# Designing a minibinder against ZapA

The target is ZapA, a bacterial cell division protein, here from Rhodospirillales.

Target sequence: MASTVAVTIVGRTYELNCDEGQESYLQSLAAAVDERAAELLRHVGQVGDARLLVMVALSMADEMIDLKGAVSRQEEALAAARPPAAGPSPEQGEADGLLASGIESLARKIEAIAERLEKA

Starting binder: SNEARRNRQAIISIVDAALAASRRARREAKKLAKQGIEPKRMREMANLLKDFIQLLQKLKRATKAKKPSATKKQIFAQAEVNESKLKLLS

Computed backbone of the complex, before any changes:
């Protein structure tokens, strides 16, 4: 069901549609945007509301890109982490079993994609 | 050991199933693109599936060659990133 919530960003109020029960969450997102705008305003001065909001959007997109990169580096570091292994060992056998389970999960996800495309 | 051999056989079997599903998905994406159904998105998906298939083939080869678990995990991690991109498109 649809609902309406009022949010205030850089002194302007917007009435937004949202799913029922998401009003408080959308208010928190708007507060985060407003906080970022206030921070930028301290550094850049008055640049107009539209330009300020574009700068906020770019700043948040930049952080999102940085976070995606950090997640990728952590995944790479975990993949590179190794126990000392010499041939088949209990640790290596256990790791291969976990790999098989991970691949099985991945295969199910690809199967779902294939089925969705076959029905489109 | 018998456990190691069973694990290699399980990985190969599961990878073959994933390859079959990936090839089906890529074929359908290319078909939809040719039909003009979201052709830009479908071509992008087909390209990601091509890369995914190559990663799965690499994983199968590494498994048959008895490469260390770290090598196979690296290939798998790359495949996971690729699937995440596929999910965003799907």
């Amino acid at each position: 069901m649809a609902s309406t919530v009022a949010v205030t960003i850089v002194g302007r109020t917007y009435e937004l549609n949202c799913d029922e029960g998401q009003e408080s969450y959308l208010q928190s997102l708007a507060a985060a945007v407003d906080e970022r705008a206030a921070e930028l305003l301290r550094h850049v001065g008055q640049v107009g509301d539209a330009r300020l909001l574009v700068m906020v959007a770019l700043s948040m997109a930049d952080e999102m890109i940085d976070l995606k990169g950090a997640v990728s580096r952590q995944e790479e570091a975990l993949a590179a982490a190794r126990p000392p292994a010499a041939g088949p060992s209990p640790e290596q056998g256990e790791a291969d079993g976990l790999l098989a389970s991970g691949i099985e999960s991945l295969a199910r996800k690809i199967e779902a994609i294939a089925e969705r495309l076959e029905k489109a | 050991s018998n456990e190691a051999r069973r694990n290699r056989q399980a990985i190969i079997s599961i990878v073959d199933a994933a390859l079959a599903a990936s090839r089906r998905a890529r074929r359908e994406a290319k078909k939809l693109a040719k039909q003009g159904i979201e052709p830009k998105r479908m071509r992008e998906m087909a390209n990601l599936l091509k890369d995914f298939i190559q990663l799965l083939q690499k994983l199968k080869r590494a498994t048959k060659a008895k490469k260390p678990s770290a090598t196979k995990k690296q290939i798998f991690a790359q495949a996971e990133v690729n699937e995440s991109k596929l999910k965003l498109l799907s």

The site lies along ZapA's C-terminal helix, where a hydrophobic stripe of Leu99, Ile103, Leu106, Ile110, Ile113 and Leu117 runs beside alanines and charged residues. The binder, 90 residues long, meets it with three helices. All structures and outcomes described here are model predictions, and none comes from an experiment. Each candidate is made from the best design so far and compared with it.

## 1. Positions 18 and 45

What happens with tryptophan in place of Ala18 and valine in place of Met45? The candidate is expected to be a weaker binder and is dropped. Ala18, on helix 1, sits against ZapA's Ala107, and Met45, on helix 2, reaches its Leu117. The variant cannot be placed reliably. Crowding at 18 or lost reach at 45 could be responsible.

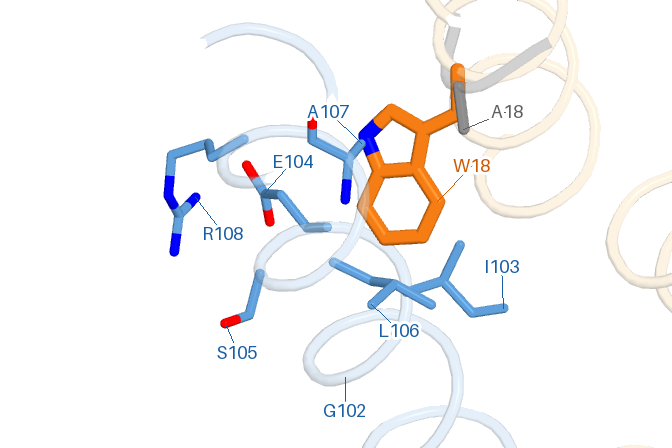
Tryptophan (orange) in place of Ala18 (gray), overlaid on the earlier pose, with ZapA's Gly102 through Arg108 in blue. These views use one predicted model apiece and draw its polar contacts as dashes; the text goes by what most predictions agree on, which may be fewer bonds.

## 2. Positions 70 and 81

How about glycine in place of Ala70 and methionine in place of Val81? These edits are expected to reduce affinity, so neither stays. Neither original residue, both on helix 3, touches ZapA consistently, and the new pose is uncertain, so contacts offer no explanation. Glycine may loosen the helix.

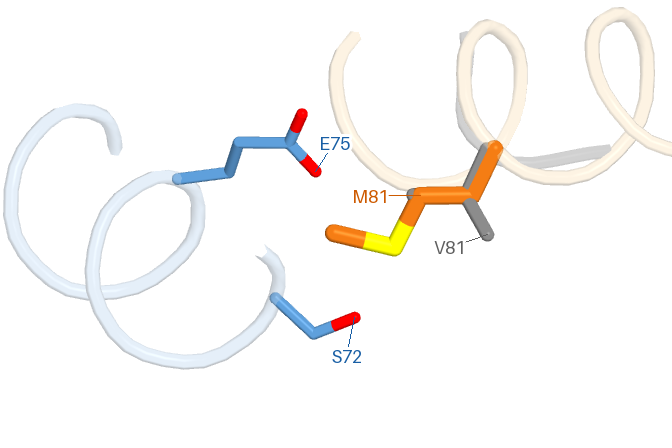
Methionine in place of Val81, overlaid on the earlier pose, with ZapA's Ser72 and Glu75.

## 3. Position 83

Does histidine in place of Glu83 make a difference? Affinity is expected to stay about level, and the starting design stands. On helix 3, glutamate lies against ZapA's Leu106 and Lys109. Histidine also reaches Ile110 as the pose shifts, apparently without net benefit.

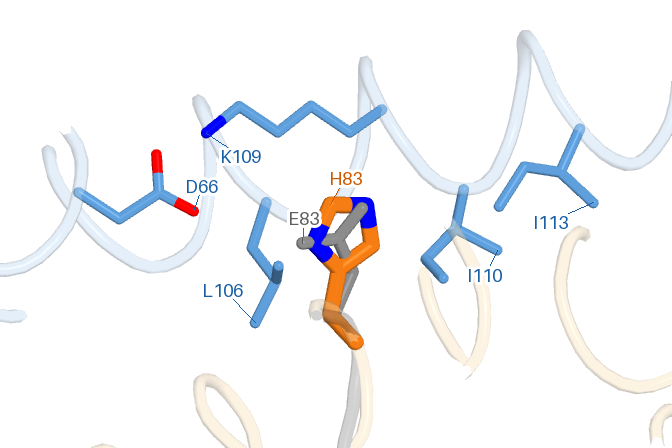
Histidine in place of Glu83, with the old binder overlaid on the new pose, near ZapA's Leu106, Lys109, Ile110 and Ile113.

## 4. Positions 29 and 90

What follows from phenylalanine in place of Ala29 and isoleucine in place of Ser90? A weaker binder is expected, and both edits are discarded. Ala29, on helix 1, grazes ZapA's Leu117, while the terminal Ser90 touches its Ile113 and hydrogen-bonds to Arg116. No dependable pose emerges. Losing the hydroxyl might matter, as might fitting in a bulky ring.

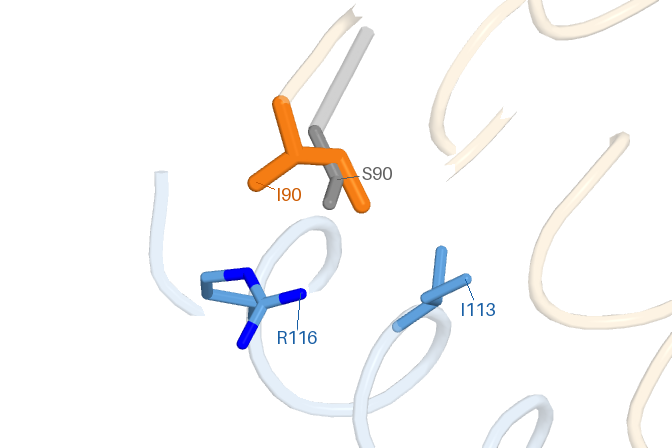
Isoleucine in place of Ser90, overlaid on the earlier pose, with ZapA's Ile113 and Arg116.

## 5. Position 83

And tyrosine in place of Glu83? This edit is expected to enhance affinity and is carried forward. Tyrosine keeps the contacts with ZapA's Leu106 and Lys109 and adds Ile110 and Ile113. The pose shifts, and binder Ser69 gains a hydrogen bond to the backbone of ZapA's Gln92. The larger ring plausibly covers the hydrophobic stripe better than histidine does.

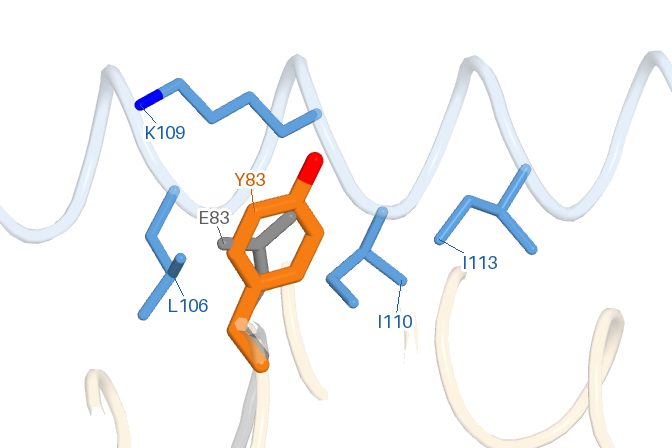
Tyrosine in place of Glu83, with the old binder overlaid on the new pose, near ZapA's Leu106, Lys109, Ile110 and Ile113.

## 6. Positions 15 and 52

What do asparagine in place of Val15 and tyrosine in place of Phe52 do? They are expected to reduce affinity sharply and are set aside. Val15, on helix 1, meets ZapA's Ile103, and Phe52, on helix 2, covers its Leu106 and Ile110. The variant has no trustworthy pose. Both edits bring polar groups to a greasy surface, probably at a cost, though their effects cannot be separated.

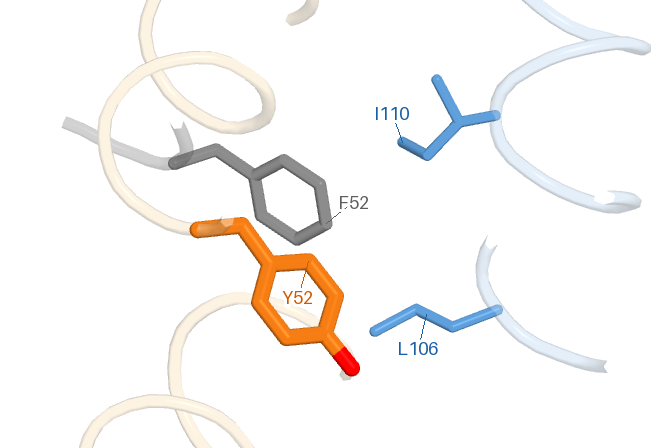
Tyrosine in place of Phe52, overlaid on the earlier pose, with ZapA's Leu106 and Ile110.

## 7. Position 25

How does tryptophan in place of Ala25 fare? The candidate is expected to be a far weaker binder, so alanine stays. This helix 1 residue rests against ZapA's Ala114. Facing alanines let helices approach closely, so tryptophan likely lacks room, although there is no reliable pose to confirm it.

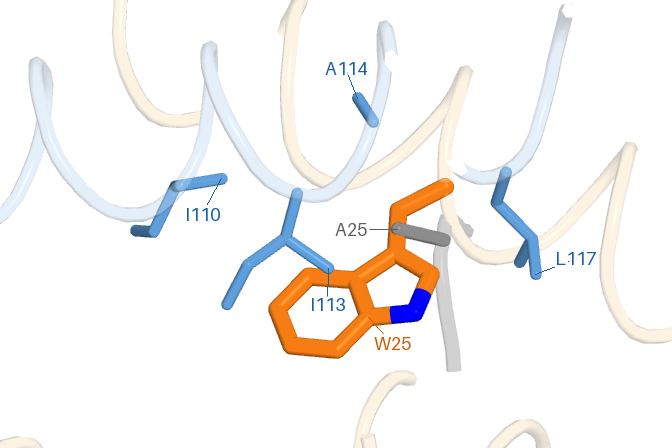
Tryptophan in place of Ala25, with ZapA's Ile110, Ile113, Ala114 and Leu117.

## 8. Positions 14 and 73

What comes of alanine in place of Ile14 and asparagine in place of Lys73? This is expected to be a far stronger binder and becomes the best design so far. On helix 1, alanine keeps ZapA's Ile103 and Glu104 but releases Ala100. On helix 3, lysine only brushes ZapA's Ala95, whereas asparagine meets its Arg73 and hydrogen-bonds to its Glu76.

Binder Phe76 also reaches ZapA's Arg73, and binder Leu86 takes over from Tyr83 against ZapA's Ile113. Engaging another stretch of the target may explain the gain, but neither edit can be credited alone.

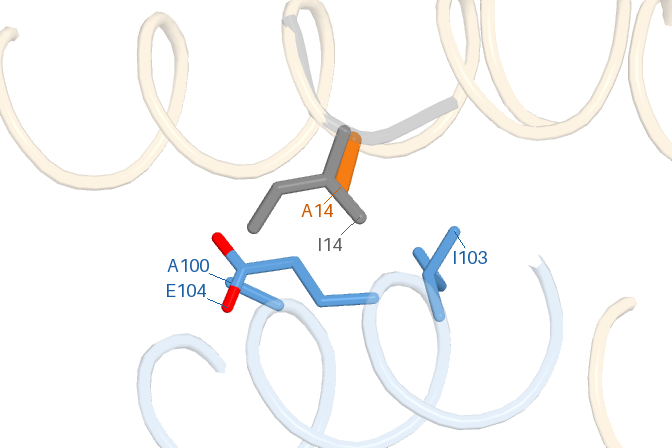
Alanine in place of Ile14, with the old binder overlaid on the new pose, near ZapA's Ala100, Ile103 and Glu104.

## 9. Position 28

Would leucine in place of Glu28 matter? Little change in affinity is expected, and glutamate remains. On helix 1, it touches ZapA's Leu117 and the like-charged Glu118. Leucine keeps both, adds Ala114 and removes the repulsion, so the contacts leave the flat result unexplained.

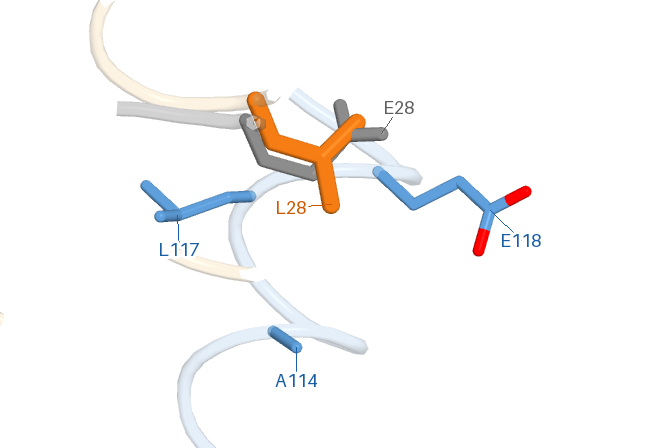
Leucine in place of Glu28, with ZapA's Ala114, Leu117 and Glu118.

## 10. Position 69

What about lysine in place of Ser69? The edit is expected to reduce affinity and is not kept. From helix 3, serine hydrogen-bonds to ZapA's Asp96 and the backbone of Gln92. Lysine instead touches ZapA's Ala95 and forms a salt bridge with Glu76. A flexible ion pair seems a poor trade for those short-range bonds.

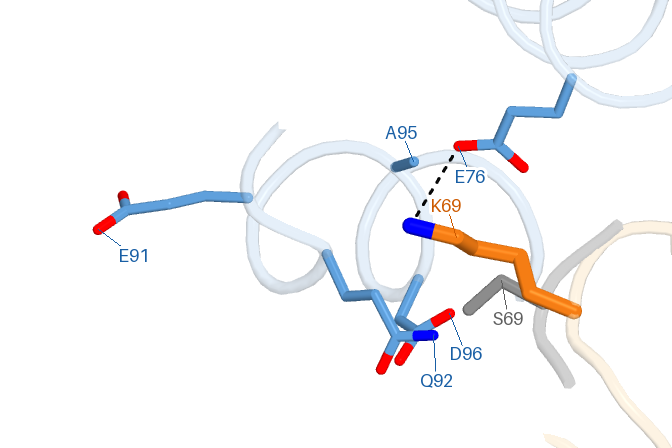
Lysine in place of Ser69, with ZapA's Glu76, Gln92, Ala95 and Asp96.

## 11. Positions 22 and 72

Where do tyrosine in place of Ser22 and isoleucine in place of Lys72 lead? A much weaker binder is expected, and the pair is dropped. Ser22, on helix 1, skims ZapA's Ile110, while Lys72, on helix 3, forms a salt bridge with its Asp96. With the new pose unresolved, both added bulk and lost charge are suspects.

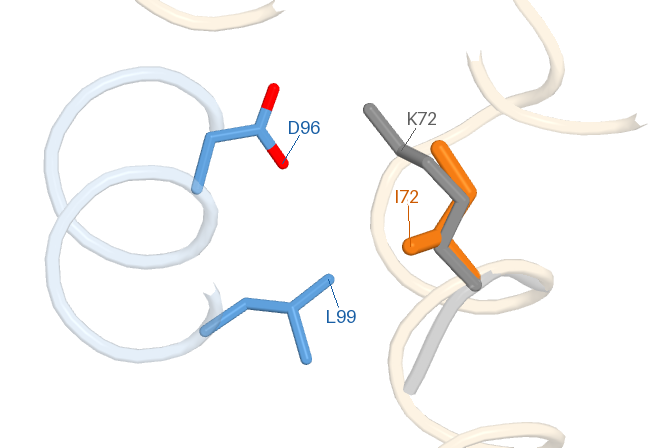
Isoleucine in place of Lys72, overlaid on the earlier pose, with ZapA's Asp96 and Leu99.

## 12. Position 22

What does lysine in place of Ser22 do alone? It is expected to reduce affinity greatly, so serine stays. Serine hardly meets ZapA's Ile110, yet the variant finds no convincing pose. Light contact need not mean spare room: a long, charged side chain probably fits badly beside the hydrophobic stripe.

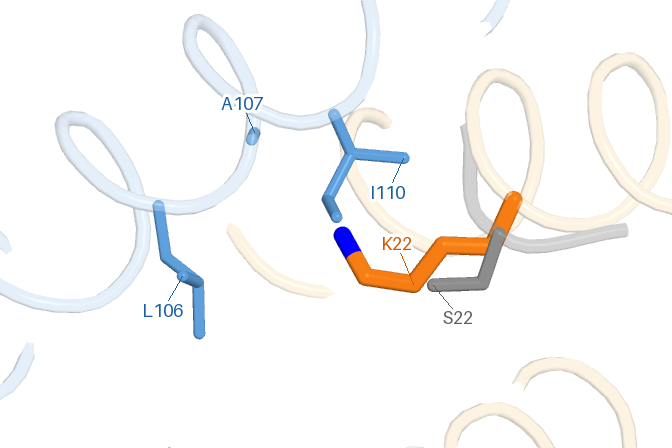
Lysine in place of Ser22, with ZapA's Leu106, Ala107 and Ile110.

## 13. Position 22

And alanine in place of Ser22? The candidate is expected to bind about as well and is not adopted. Alanine grazes ZapA's Ile110 as serine does, while binder Tyr83 replaces Leu86 against ZapA's Ile113. Small size appears to matter more here than the hydroxyl.

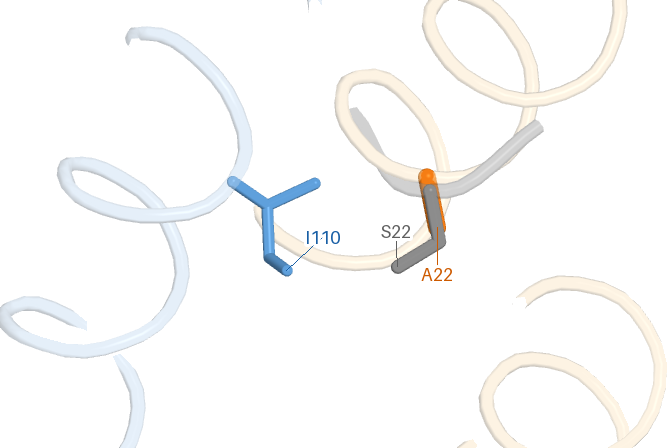
Alanine in place of Ser22, with ZapA's Ile110.

## 14. Position 52

How does the design respond to isoleucine in place of Phe52? It is expected to be a stronger binder, and the edit joins the best design so far. Isoleucine keeps ZapA's Ile110 but gives up Leu106, so contacts alone do not explain the gain. A compact hydrophobic side chain may settle between the helices more easily than a ring.

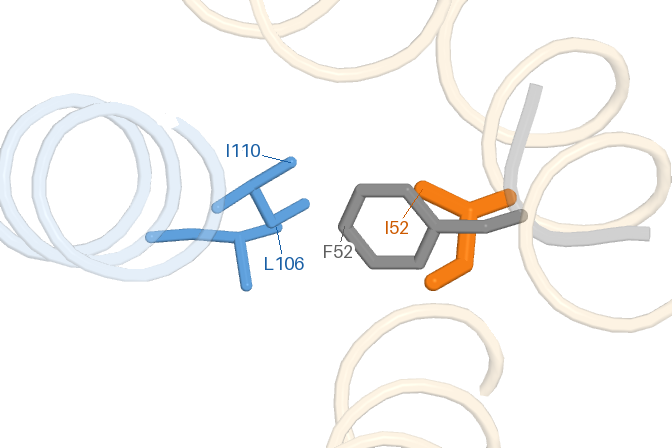
Isoleucine in place of Phe52, with ZapA's Leu106 and Ile110.

## 15. Position 10

What is the effect of valine in place of Ala10? Expected affinity hardly moves, and alanine is retained. Either residue, on helix 1, only brushes ZapA's Ala100, suggesting a peripheral position. Binder Asn7 and Ile11 lose their packing against ZapA's Asp96 and Leu99, respectively, without evident cost.

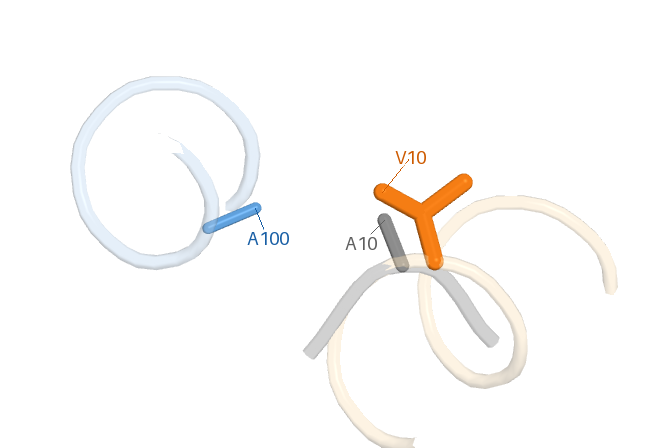
Valine in place of Ala10, with ZapA's Ala100.

## 16. Position 24

What happens with alanine in place of Arg24? Affinity is expected to be much the same, so arginine stays. From helix 1, it lies against ZapA's Ala114 and forms a salt bridge with Glu118, whereas alanine scarcely reaches Ala114. The bridge seems to add little, perhaps because water competes for the charges.

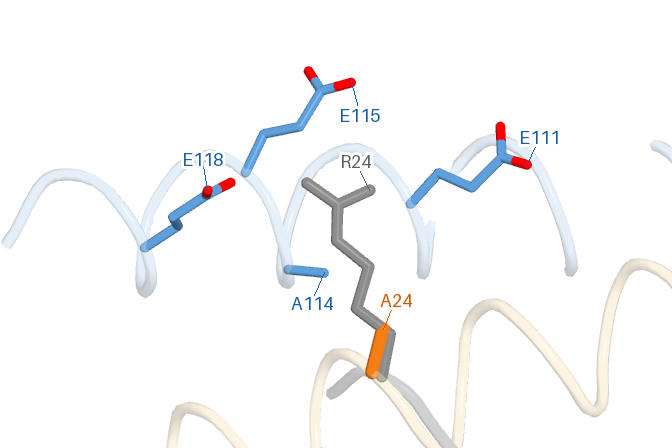
Alanine in place of Arg24, with ZapA's Glu111, Ala114, Glu115 and Glu118.

## 17. Position 24

How does histidine in place of Arg24 compare? A binder of similar strength is expected, and the edit is left behind. Histidine keeps ZapA's Ala114 and swaps the Glu118 bridge for a hydrogen bond to Glu111, while binder Ala21 picks up ZapA's Ala107. The position looks tolerant.

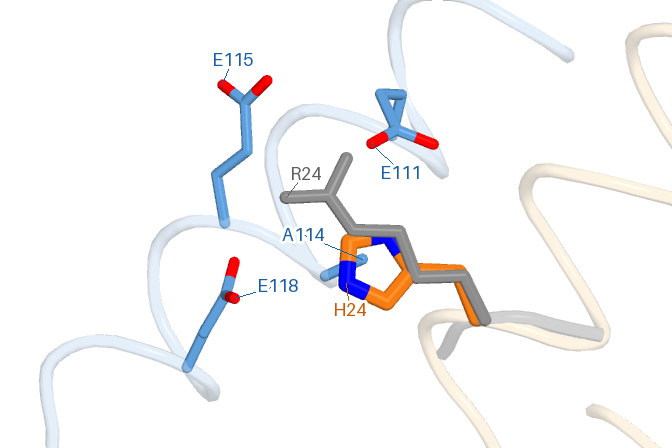
Histidine in place of Arg24, with ZapA's Glu111, Ala114, Glu115 and Glu118.

## 18. Positions 25 and 80

What of methionine in place of Ala25 and aspartate in place of Glu80? Together they are expected to reduce affinity, and neither is kept. Methionine extends beyond ZapA's Ala114 to Ile110, Ile113 and Leu117, and aspartate, on helix 3, preserves the salt bridge to ZapA's Arg73. However, binder Leu32, Ile52 and Leu86 lose ZapA's Ala120, Ile110 and Ile113, respectively. Methionine may wedge the helices apart, consistent with the tryptophan result here, though aspartate could contribute.

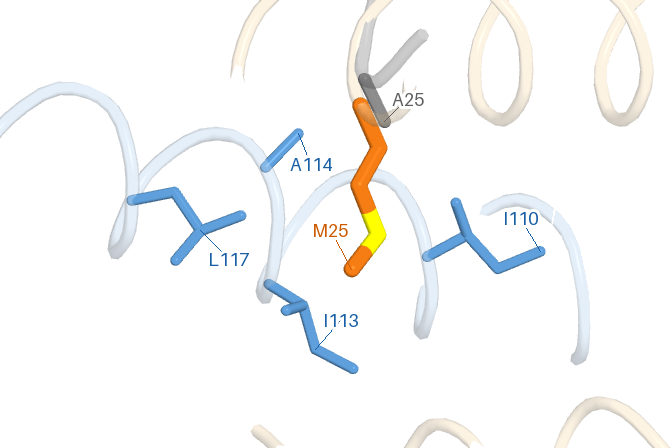
Methionine in place of Ala25, with ZapA's Ile110, Ile113, Ala114 and Leu117.

## 19. Position 73

Does glutamine in place of Asn73 change things? It is expected to leave affinity roughly unchanged, and asparagine remains. In the best design so far, asparagine rests against ZapA's Arg73 and Glu76. The longer amide meets ZapA's Gln74 instead, and binder Ile52 loses ZapA's Ile110. The exact partners seem to matter little.

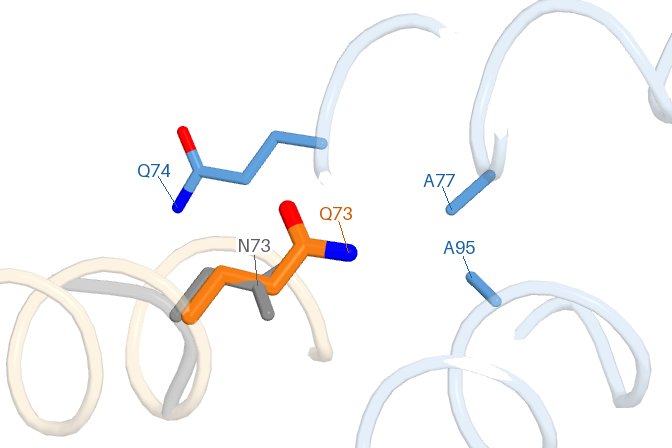
Glutamine in place of Asn73, with the old binder overlaid on the new pose, near ZapA's Gln74, Ala77 and Ala95.

## What ZapA wants from a binder

The best design overall is candidate 14, expected to be a far stronger binder than the start. It carries alanine in place of Ile14, isoleucine in place of Phe52, asparagine in place of Lys73 and tyrosine in place of Glu83, and its interface is predicted with confidence.

Final binder: SNEARRNRQAIISAVDAALAASRRARREAKKLAKQGIEPKRMREMANLLKDIIQLLQKLKRATKAKKPSATKNQIFAQAEVNYSKLKLLS

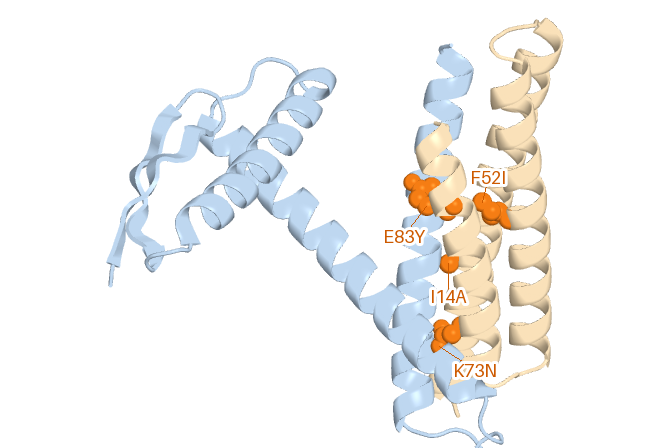
The final complex, with ZapA pale blue, the binder pale orange and side chains that differ from the start as orange spheres.

The predictions favor hydrophobic cover along ZapA's stripe from Leu99 to Leu117. Binder Ile11, Val15, Leu32, Met42, Met45, Leu59, Phe76 and Leu86 supply much of it, and single edits support a compact aliphatic residue at 52 and tyrosine at 83. Binder positions 22 and 25, and possibly 18, do best with small side chains.

Around the stripe, the predictions favor binder Ser69 bonding to ZapA's Gln92 and Asp96. Binder Ala14 and Asn73 are favored as a pair, with glutamine serving about equally at 73. Support for keeping binder Lys72 and Ser90, which meet ZapA's Asp96 and Arg116, comes only from paired edits, while the substitutions tried at binder positions 10, 24 and 28 make little difference.

They argue against bulk where the helices approach closely, lysine at binder position 22 or 69 and, more tentatively, added polarity at 15 or 52.